The target is bis(5'-nucleosyl)-tetraphosphatase [asymmetrical] from Bacillota.

Target sequence: MKSEKSCGAIVLSPGHTNRKVLLIKHENGGHWAFPKGHVENDETEVETALREIKEETGLDADLSTAFRKSVSYSPAPGVMKEVVYFIAFAHTETIEKQDAEVTDFAWMPFNEALQAITYENDKSILQSAIDFIEGVKN

Starting minibinder sequence: QSKYDYKVKEITAEEAEEIVKRGEKDPDAYIFPAVSAKGPSIPVILKDSSLLYNLTTGKAFLYILLN

Predicted starting complex, target first:
């Protein structure tokens, strides 16, 4: 049994009303996804998520662990992959994408993002984040 | 096409602490434990604004909804 682990975040735009989520396309992907990447060395989940946000998008962000959601799946026989997502609050909307790995980005309102995301696991994660943000006080 | 407009204002740590205290008493406010590359922070979401406040650097930014 081989394990793989990635960490990333649902990155939210600054402000309050009409808050947007950041979606990116990786070089080898043709679909909208959240910033994420493999845990490296002895990194914590939080360290991995913050590093990947900065590397892929250039954003400074505040990462909250009050929301932590993971998905697990088998990408190949004998392999189990886990991806852990937090919520992150970006300081700006200005992207400095990592051209070697990121081919596109977009800030999308929640409803547009839900429609743009291809994979159901990612839609479910985004819906969970929306429910959390809108329901935190009760 | 809708586009979010906000103004960002750097505020003092004292002003940020006051906003946090008001948010703790505001049923419509959300306060998050958070961390950044520069240490612990407190995002606060309010009705018409939000705050990002870094406890280590004392830097605080208030994002105010415009029209």
């Amino acid at each position: 049994m081989k394990s793989e682990k990635s960490c990333g975040a649902i990155v939210l735009s600054p402000g309050h009303t009409n808050r947007k989520v950041l979606l990116i396309k990786h070089e080898n992907g043709g679909h909208w996804a959240f910033p994420k990447g493999h845990v490296e060395n002895d990194e914590t989940e939080v360290e991995t998520a913050l590093r990947e946000i900065k590397e892929e998008t250039g954003l400074d962000a505040d990462l909250s662990t009050a929301f932590r959601k993971s998905v697990s799946y088998s990408p190949a026989p004998g392999v189990m992959k886990e991806v852990v997502y937090f919520i992150a609050f970006a300081h700006t909307e200005t992207i400095e994408k990592q051209d070697a790995e990121v081919t596109d980005f977009a800030w999308m309102p929640f409803n547009e993002a839900l429609q743009a995301i291809t994979y159901e696991n990612d839609k479910s994660i985004l819906q969970s984040a929306i429910d959390f943000i809108e329901g935190v006080k009760n | 096409q809708s586009k979010y407009d906000y103004k960002v204002k750097e505020i003092t740590a004292e002003e940020a602490e006051e906003i946090v205290k008001r948010g703790e008493k505001d049923p419509d406010a959300y306060i998050f434990p958070a961390v950044s590359a520069k240490g612990p922070s407190i995002p606060v979401i309010l009705k018409d604004s939000s705050l990002l406040y870094n406890l280590t650097t004392g830097k605080a930014f208030l994002y105010i909804l415009l029209n």

Every structure and binding outcome described here is a computed prediction, not a measurement.

The first trial is L65V, and its likely effect is that binding gets neither stronger nor weaker. Binder L65, in the fifth strand, rests against target T17, while the shorter valine only grazes target H16 and T17. Binder D5 also picks up a hydrogen bond to target N18, so either the leucine contact matters little or its loss is offset. The starting design remains the parent sequence, the one on which the next trial builds.

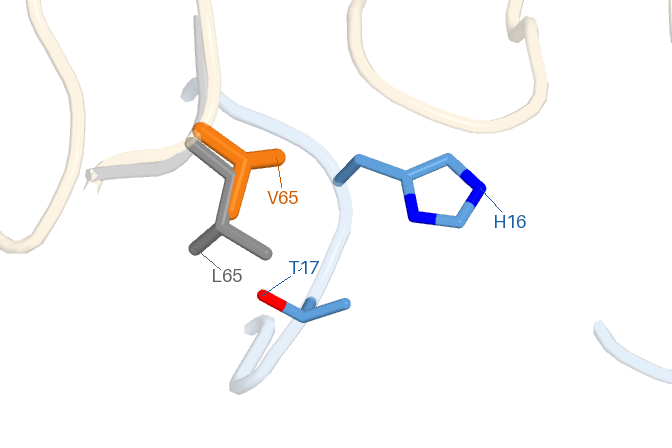
L65V beside target H16 and T17, with the old side chain in gray, the new one in orange and the target residues in blue. Here and below, any dashes link polar atoms that lie close in one sampled model; the text counts only contacts that most of the models share.

Between the parent sequence and the I45L+K47H+Y63K variant, the better predicted binder is the parent, by far. In the parent, binder I45 lies against target H16, and the backbone of K47 hydrogen-bonds to the same histidine. Binder Y63 sits against target P14 and H91 and hydrogen-bonds to the H91 backbone. The variant cannot be placed reliably on the target. Trading that aromatic ring for a flexible, charged lysine is a plausible cause, but the three substitutions cannot be judged separately, and none is kept.

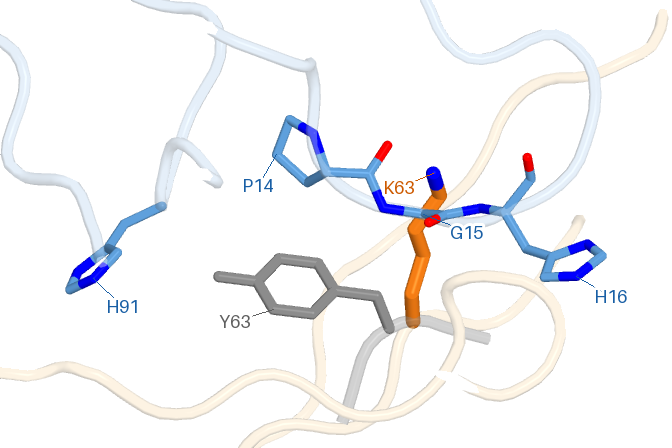
Y63K, with the variant laid onto the earlier design's pose, near target P14, G15, H16 and H91.

For S49T, the predicted outcome is a loss in engagement of the target. Serine and threonine at this fourth-strand position both just brush target H16, and binder V35 gains a contact with target V46. These contacts do not explain the loss. Serine stays.

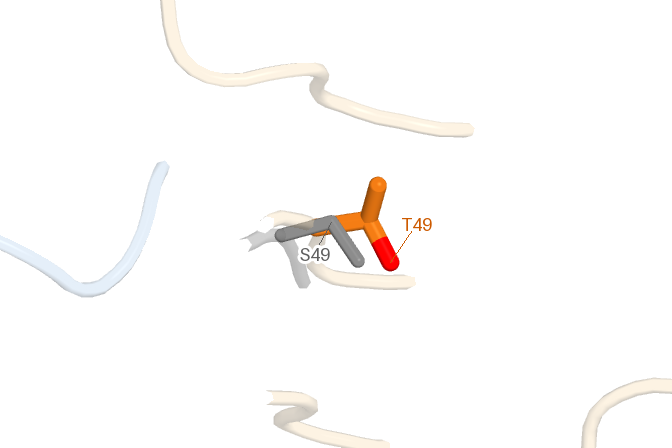
S49T, with no target residue close enough to be drawn.

The computed effect of L46H on binding is essentially nil. The backbone of binder L46, in a loop, hydrogen-bonds to target H16, whereas the histidine holds no lasting contact. The hydrogen bond from binder Y6 to target E93 also goes, as do the contacts of binder Y30 with target K137 and binder F32 with target V136. These interactions appear dispensable, but with nothing gained the parent sequence stands.

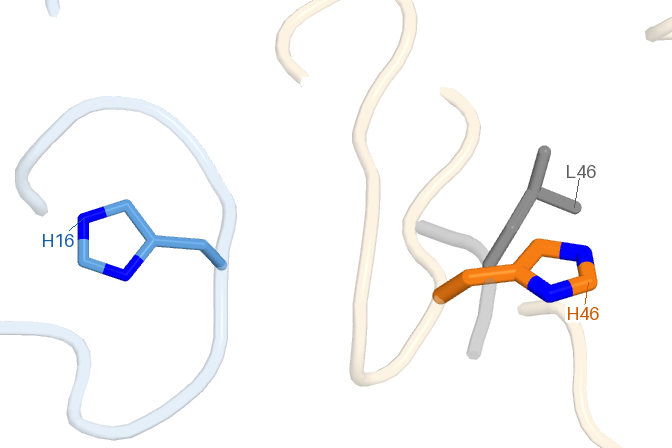
L46H next to target H16.

Taken alone, the I64Y variant is predicted to bind more tightly than the parent sequence. Binder I64, in the fifth strand, has no persistent contact with the target, and the tyrosine only just reaches target H16, while the bond from binder Y6 to target E93 is lost. So light a touch hardly explains the gain. The ring might help indirectly, by steadying the strand that carries binder Y63, but that is conjecture. I64Y is carried forward.

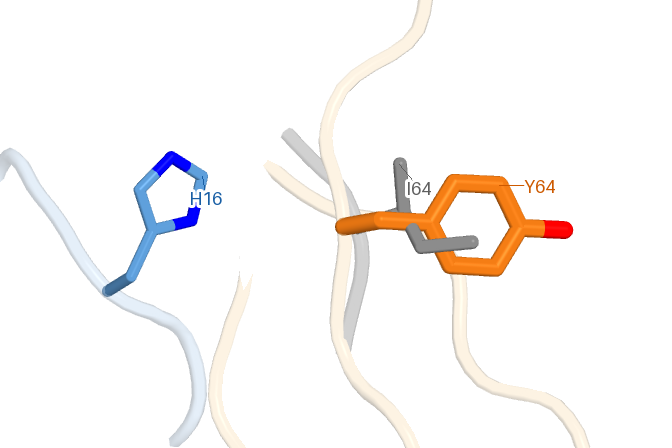
I64Y next to target H16.

Introduced into this new parent, A34L is a severe setback for predicted binding. Binder A34 lies in a loop against target D62 and S64, and with leucine there the model finds no dependable binding arrangement. In the starting design, the backbones of its neighbors P33 and V35 hydrogen-bond to target S64 and L63, respectively. Where two chains run this close, there is probably room for a methyl group but not for leucine. Alanine is retained.

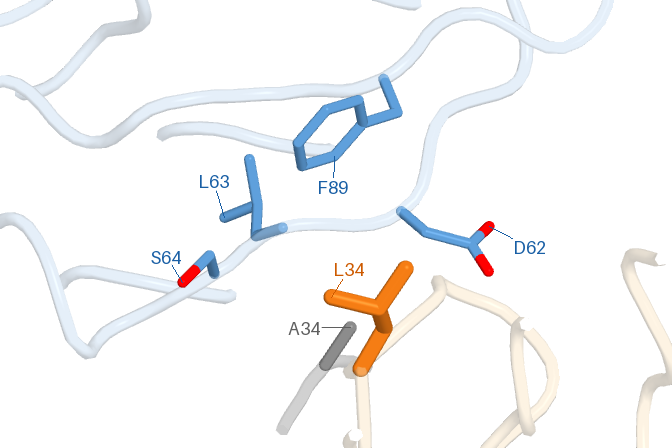
A34L among target D62, L63, S64 and F89.

The likely effect of F32W is that binding gets weaker. Binder F32, in the second strand, nestles against target S64 and the hydrophobic side chains of F89, F132 and I133. Tryptophan keeps S64 and F89, adds a hydrogen bond to S64 and reaches target V136, but gives up F132 and I133. Nearby, binder Y30 gains target I133 and binder S36 gains target D62, while binder P33 loses target A66. The larger ring seems to fit the hydrophobic patch less well, at a cost the new hydrogen bond does not repay. Phenylalanine stays.

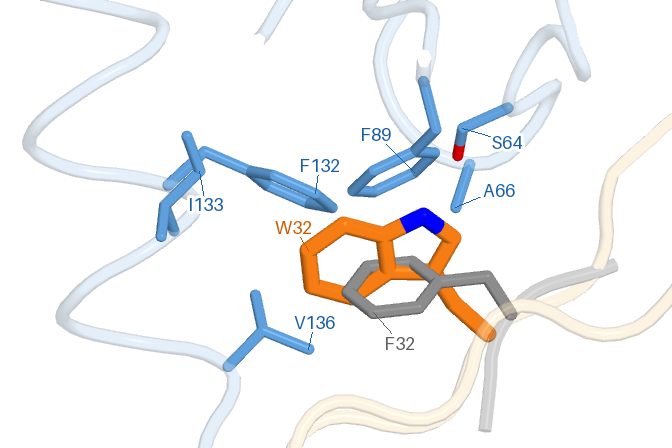
F32W with target S64, A66, F89, F132, I133 and V136.

Of the parent sequence and the L52Y variant, the parent is predicted to be much the better binder. Binder L52, in the fourth strand, contacts target F89 and H91. Tyrosine instead meets target D62 and H91 and hydrogen-bonds to the backbone of target A90. The changes spread: binder P33 loses its backbone hydrogen bond to target S64 and its contact with A66, binder Y30 trades target V136 for H16 and I133, and the backbone of binder D28 bonds to target H16. This suggests that accommodating the longer, polar-tipped ring shifts the binder on the target. L52Y is dropped.

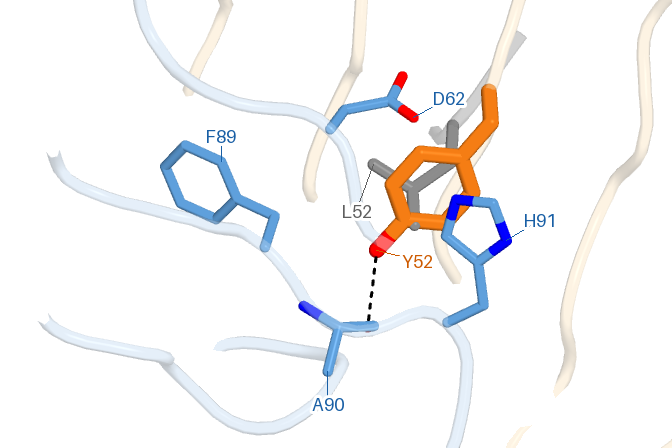
L52Y with target D62, F89, A90 and H91.

For S2F, the modelled outcome is no real change in engagement. Neither serine nor phenylalanine at this position in the binder's N-terminal loop stays in touch with the target. Binder Y4 gains a contact with target N18, to no evident benefit, and the parent sequence is unchanged.

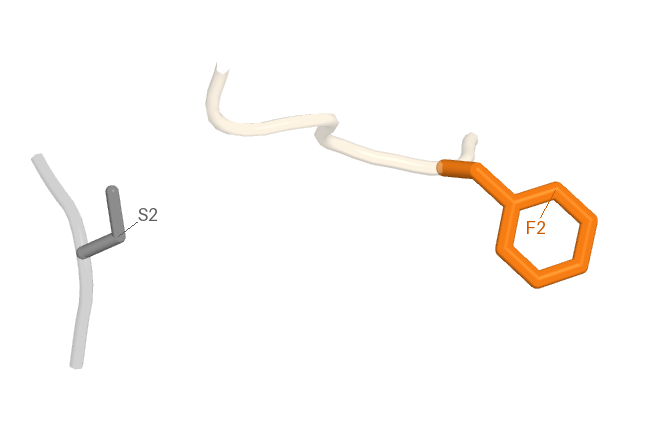
S2F, with the old binder laid onto the new pose and no target residue near enough to be drawn.

The computed effect of Y30I+L46A+Y63L on binding is strongly unfavorable. In the parent, binder Y30 lies against target V136 and K137, binder L46 skims target H16, and binder Y63 makes its contacts with target P14 and H91, including the hydrogen bond. The variant has no trustworthy docked structure. Leucine cannot supply a side-chain hydrogen bond, and both variants that replace Y63 fare very badly, which casts suspicion on that position without isolating it. All three substitutions are discarded.

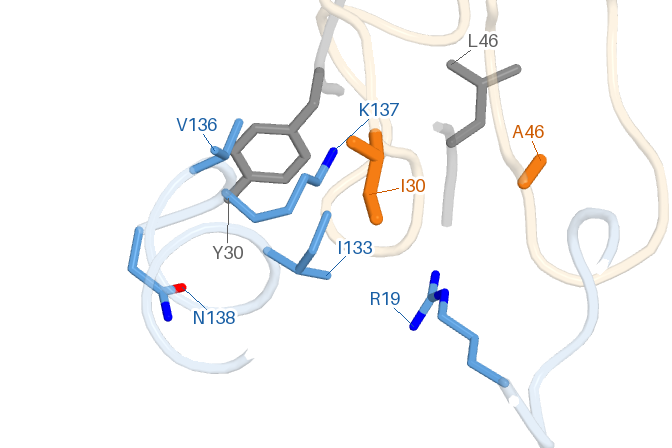
Y30I and L46A with target R19, I133, V136, K137 and N138.

Taken as a whole, the Y4F+P33N+T56K variant is expected to bind more tightly than the parent sequence. All three positions are in binder loops. F4 contacts target E93 as the tyrosine does, N33 keeps the backbone hydrogen bond to target S64 but loses proline's contact with A66, and position 56 has no stable contact before or after. Around them, binder Y30 gains a hydrogen bond to the backbone of target E134, binder A34 exchanges target S64 for L63, binder S36 meets target D62, and binder F32 leaves target S64. Removing proline may let the loop settle differently, though no single substitution can be credited. All three join I64Y in the parent sequence.

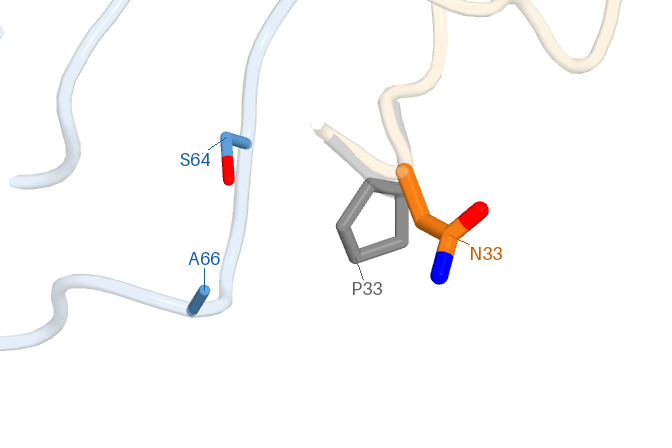
P33N beside target S64 and A66.

Introduced into this updated binder, A34L is again a major setback for predicted binding. The alanine now lies against target D62 and L63, and the leucine variant once more has no convincing placement. Replacing the neighboring proline apparently makes no extra room, and A34 stays.

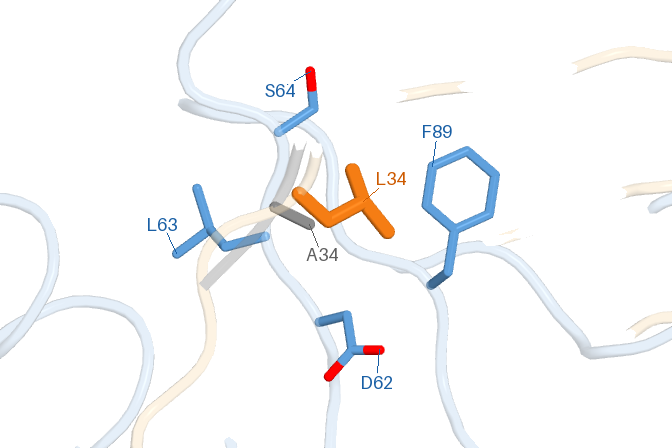
A34L with target D62, L63, S64 and F89.

The likely effect of S2F+A34L+L46F is that binding gets far weaker. In the parent, binder S2 has no regular partner and L46 only brushes target H16, while A34 sits against target D62 and L63. The variant's position on the target is too uncertain to read contacts from. A34L alone has the same effect on this parent, so it is probably sufficient here, and we learn little about the two phenylalanines. None of the three is kept.

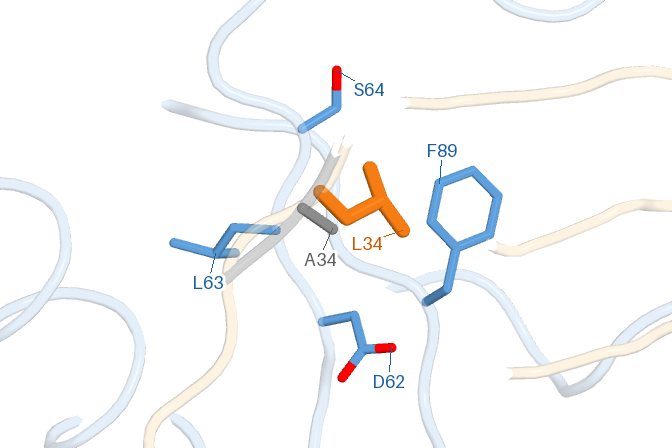
The A34L substitution of this variant, near target D62, L63, S64 and F89.

Between the parent sequence and the variant with S2F alone, neither is predicted to be the better binder. This time the phenylalanine does reach the target, lying against K20, M108, P109 and E112, and binder F4 adds contacts with target S13, K20 and W107. A terminal loop may be mobile enough to drape over a surface without adding stability, so more contacts in a model need not mean better predicted binding. Serine is retained.

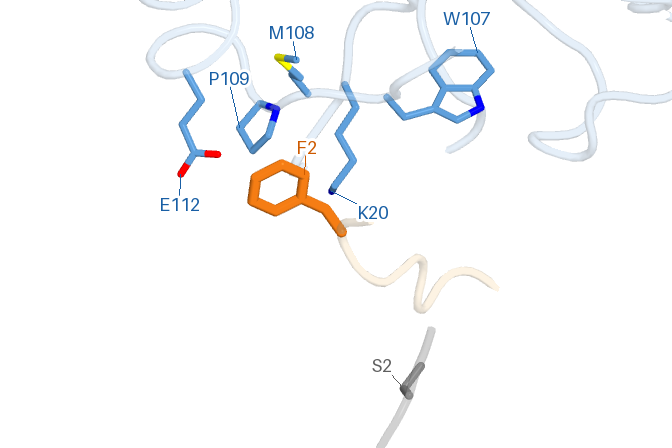
S2F, with the old binder laid onto the new pose, near target K20, W107, M108, P109 and E112.

For Y30K, the predicted outcome is an improvement in engagement of the target. Binder Y30, in the second strand, hydrogen-bonds to the backbone of target E134 and leans on V136. Lysine gives up both interactions and lies against target I133 and E134, at the end of a helix. Its aliphatic stem may suit the isoleucine and its positive charge the nearby glutamate, although no salt bridge is seen. Y30K is carried forward.

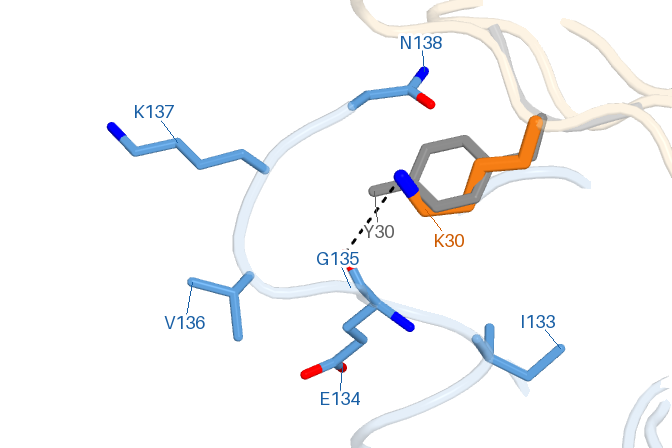
Y30K alongside target residues I133 through N138.

The computed effect of S50R on binding is unfavorable. Binder S50, in the fourth strand, hydrogen-bonds to the backbone of target G15 and touches H16. Arginine instead bonds to the backbone of target S13 and stretches across target P14 and F89, bringing its charge close to target R19. Repulsion between the arginines, together with the loss of serine's short-range fit, probably outweighs the new contacts. Serine stays.

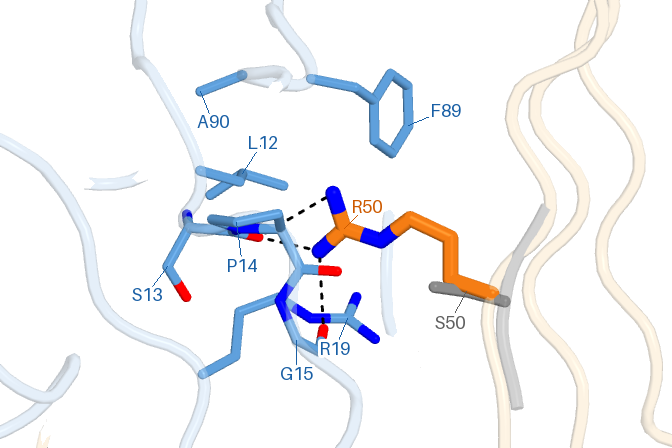
S50R among target S13, P14, G15, R19 and F89.

The best design of the run carries Y4F+Y30K+P33N+T56K+I64Y. It is predicted to bind far better than the starting design, and its interface is modelled with confidence.

Final sequence: QSKFDYKVKEITAEEAEEIVKRGEKDPDAKIFNAVSAKGPSIPVILKDSSLLYNLKTGKAFLYYLLN

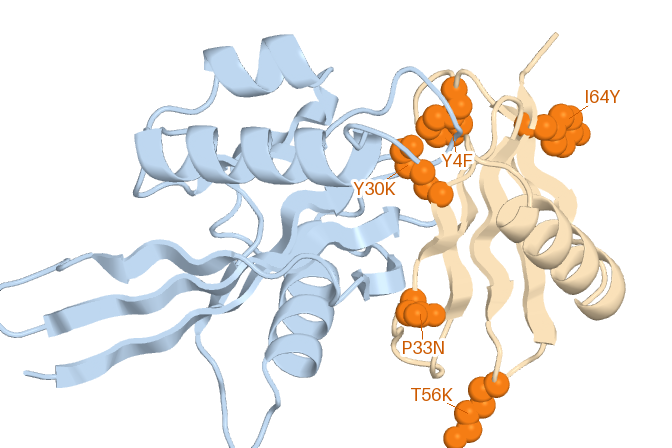
The whole final complex, with the target in pale blue, the binder in pale orange and the side chains that differ from the start as orange spheres.

Against this target, the predictions favor hydrophobic side chains of closely matched size around target F89 and H91. Binder F32 covers target F89, F132 and I133, with binder P43 also against F89, and binder L52 meets target H91. Phenylalanine does better than tryptophan at 32, and leucine far better than tyrosine at 52. Binder Y63, which combines ring contacts at target P14 and H91 with a hydrogen bond, looks worth keeping, though it is never replaced on its own.

Where the chains approach closely, the predictions favor small side chains. Binder A34 sits beside the backbone pairing of binder V35 with target L63, binder S36 and S41 engage target D62, and binder S50 hydrogen-bonds to target G15, next to the contacts that binder I45 and L65 make with target H16. They also favor lysine over tyrosine at binder position 30, facing target I133 and E134, along with tyrosine at 64 and the combination of F4, N33 and K56, whose benefits the contacts do not clearly explain.

The models argue against leucine's bulk at binder position 34, a positive charge reaching from position 50 toward target R19, and larger rings at 32 or 52 that add a hydrogen bond while disturbing the existing packing.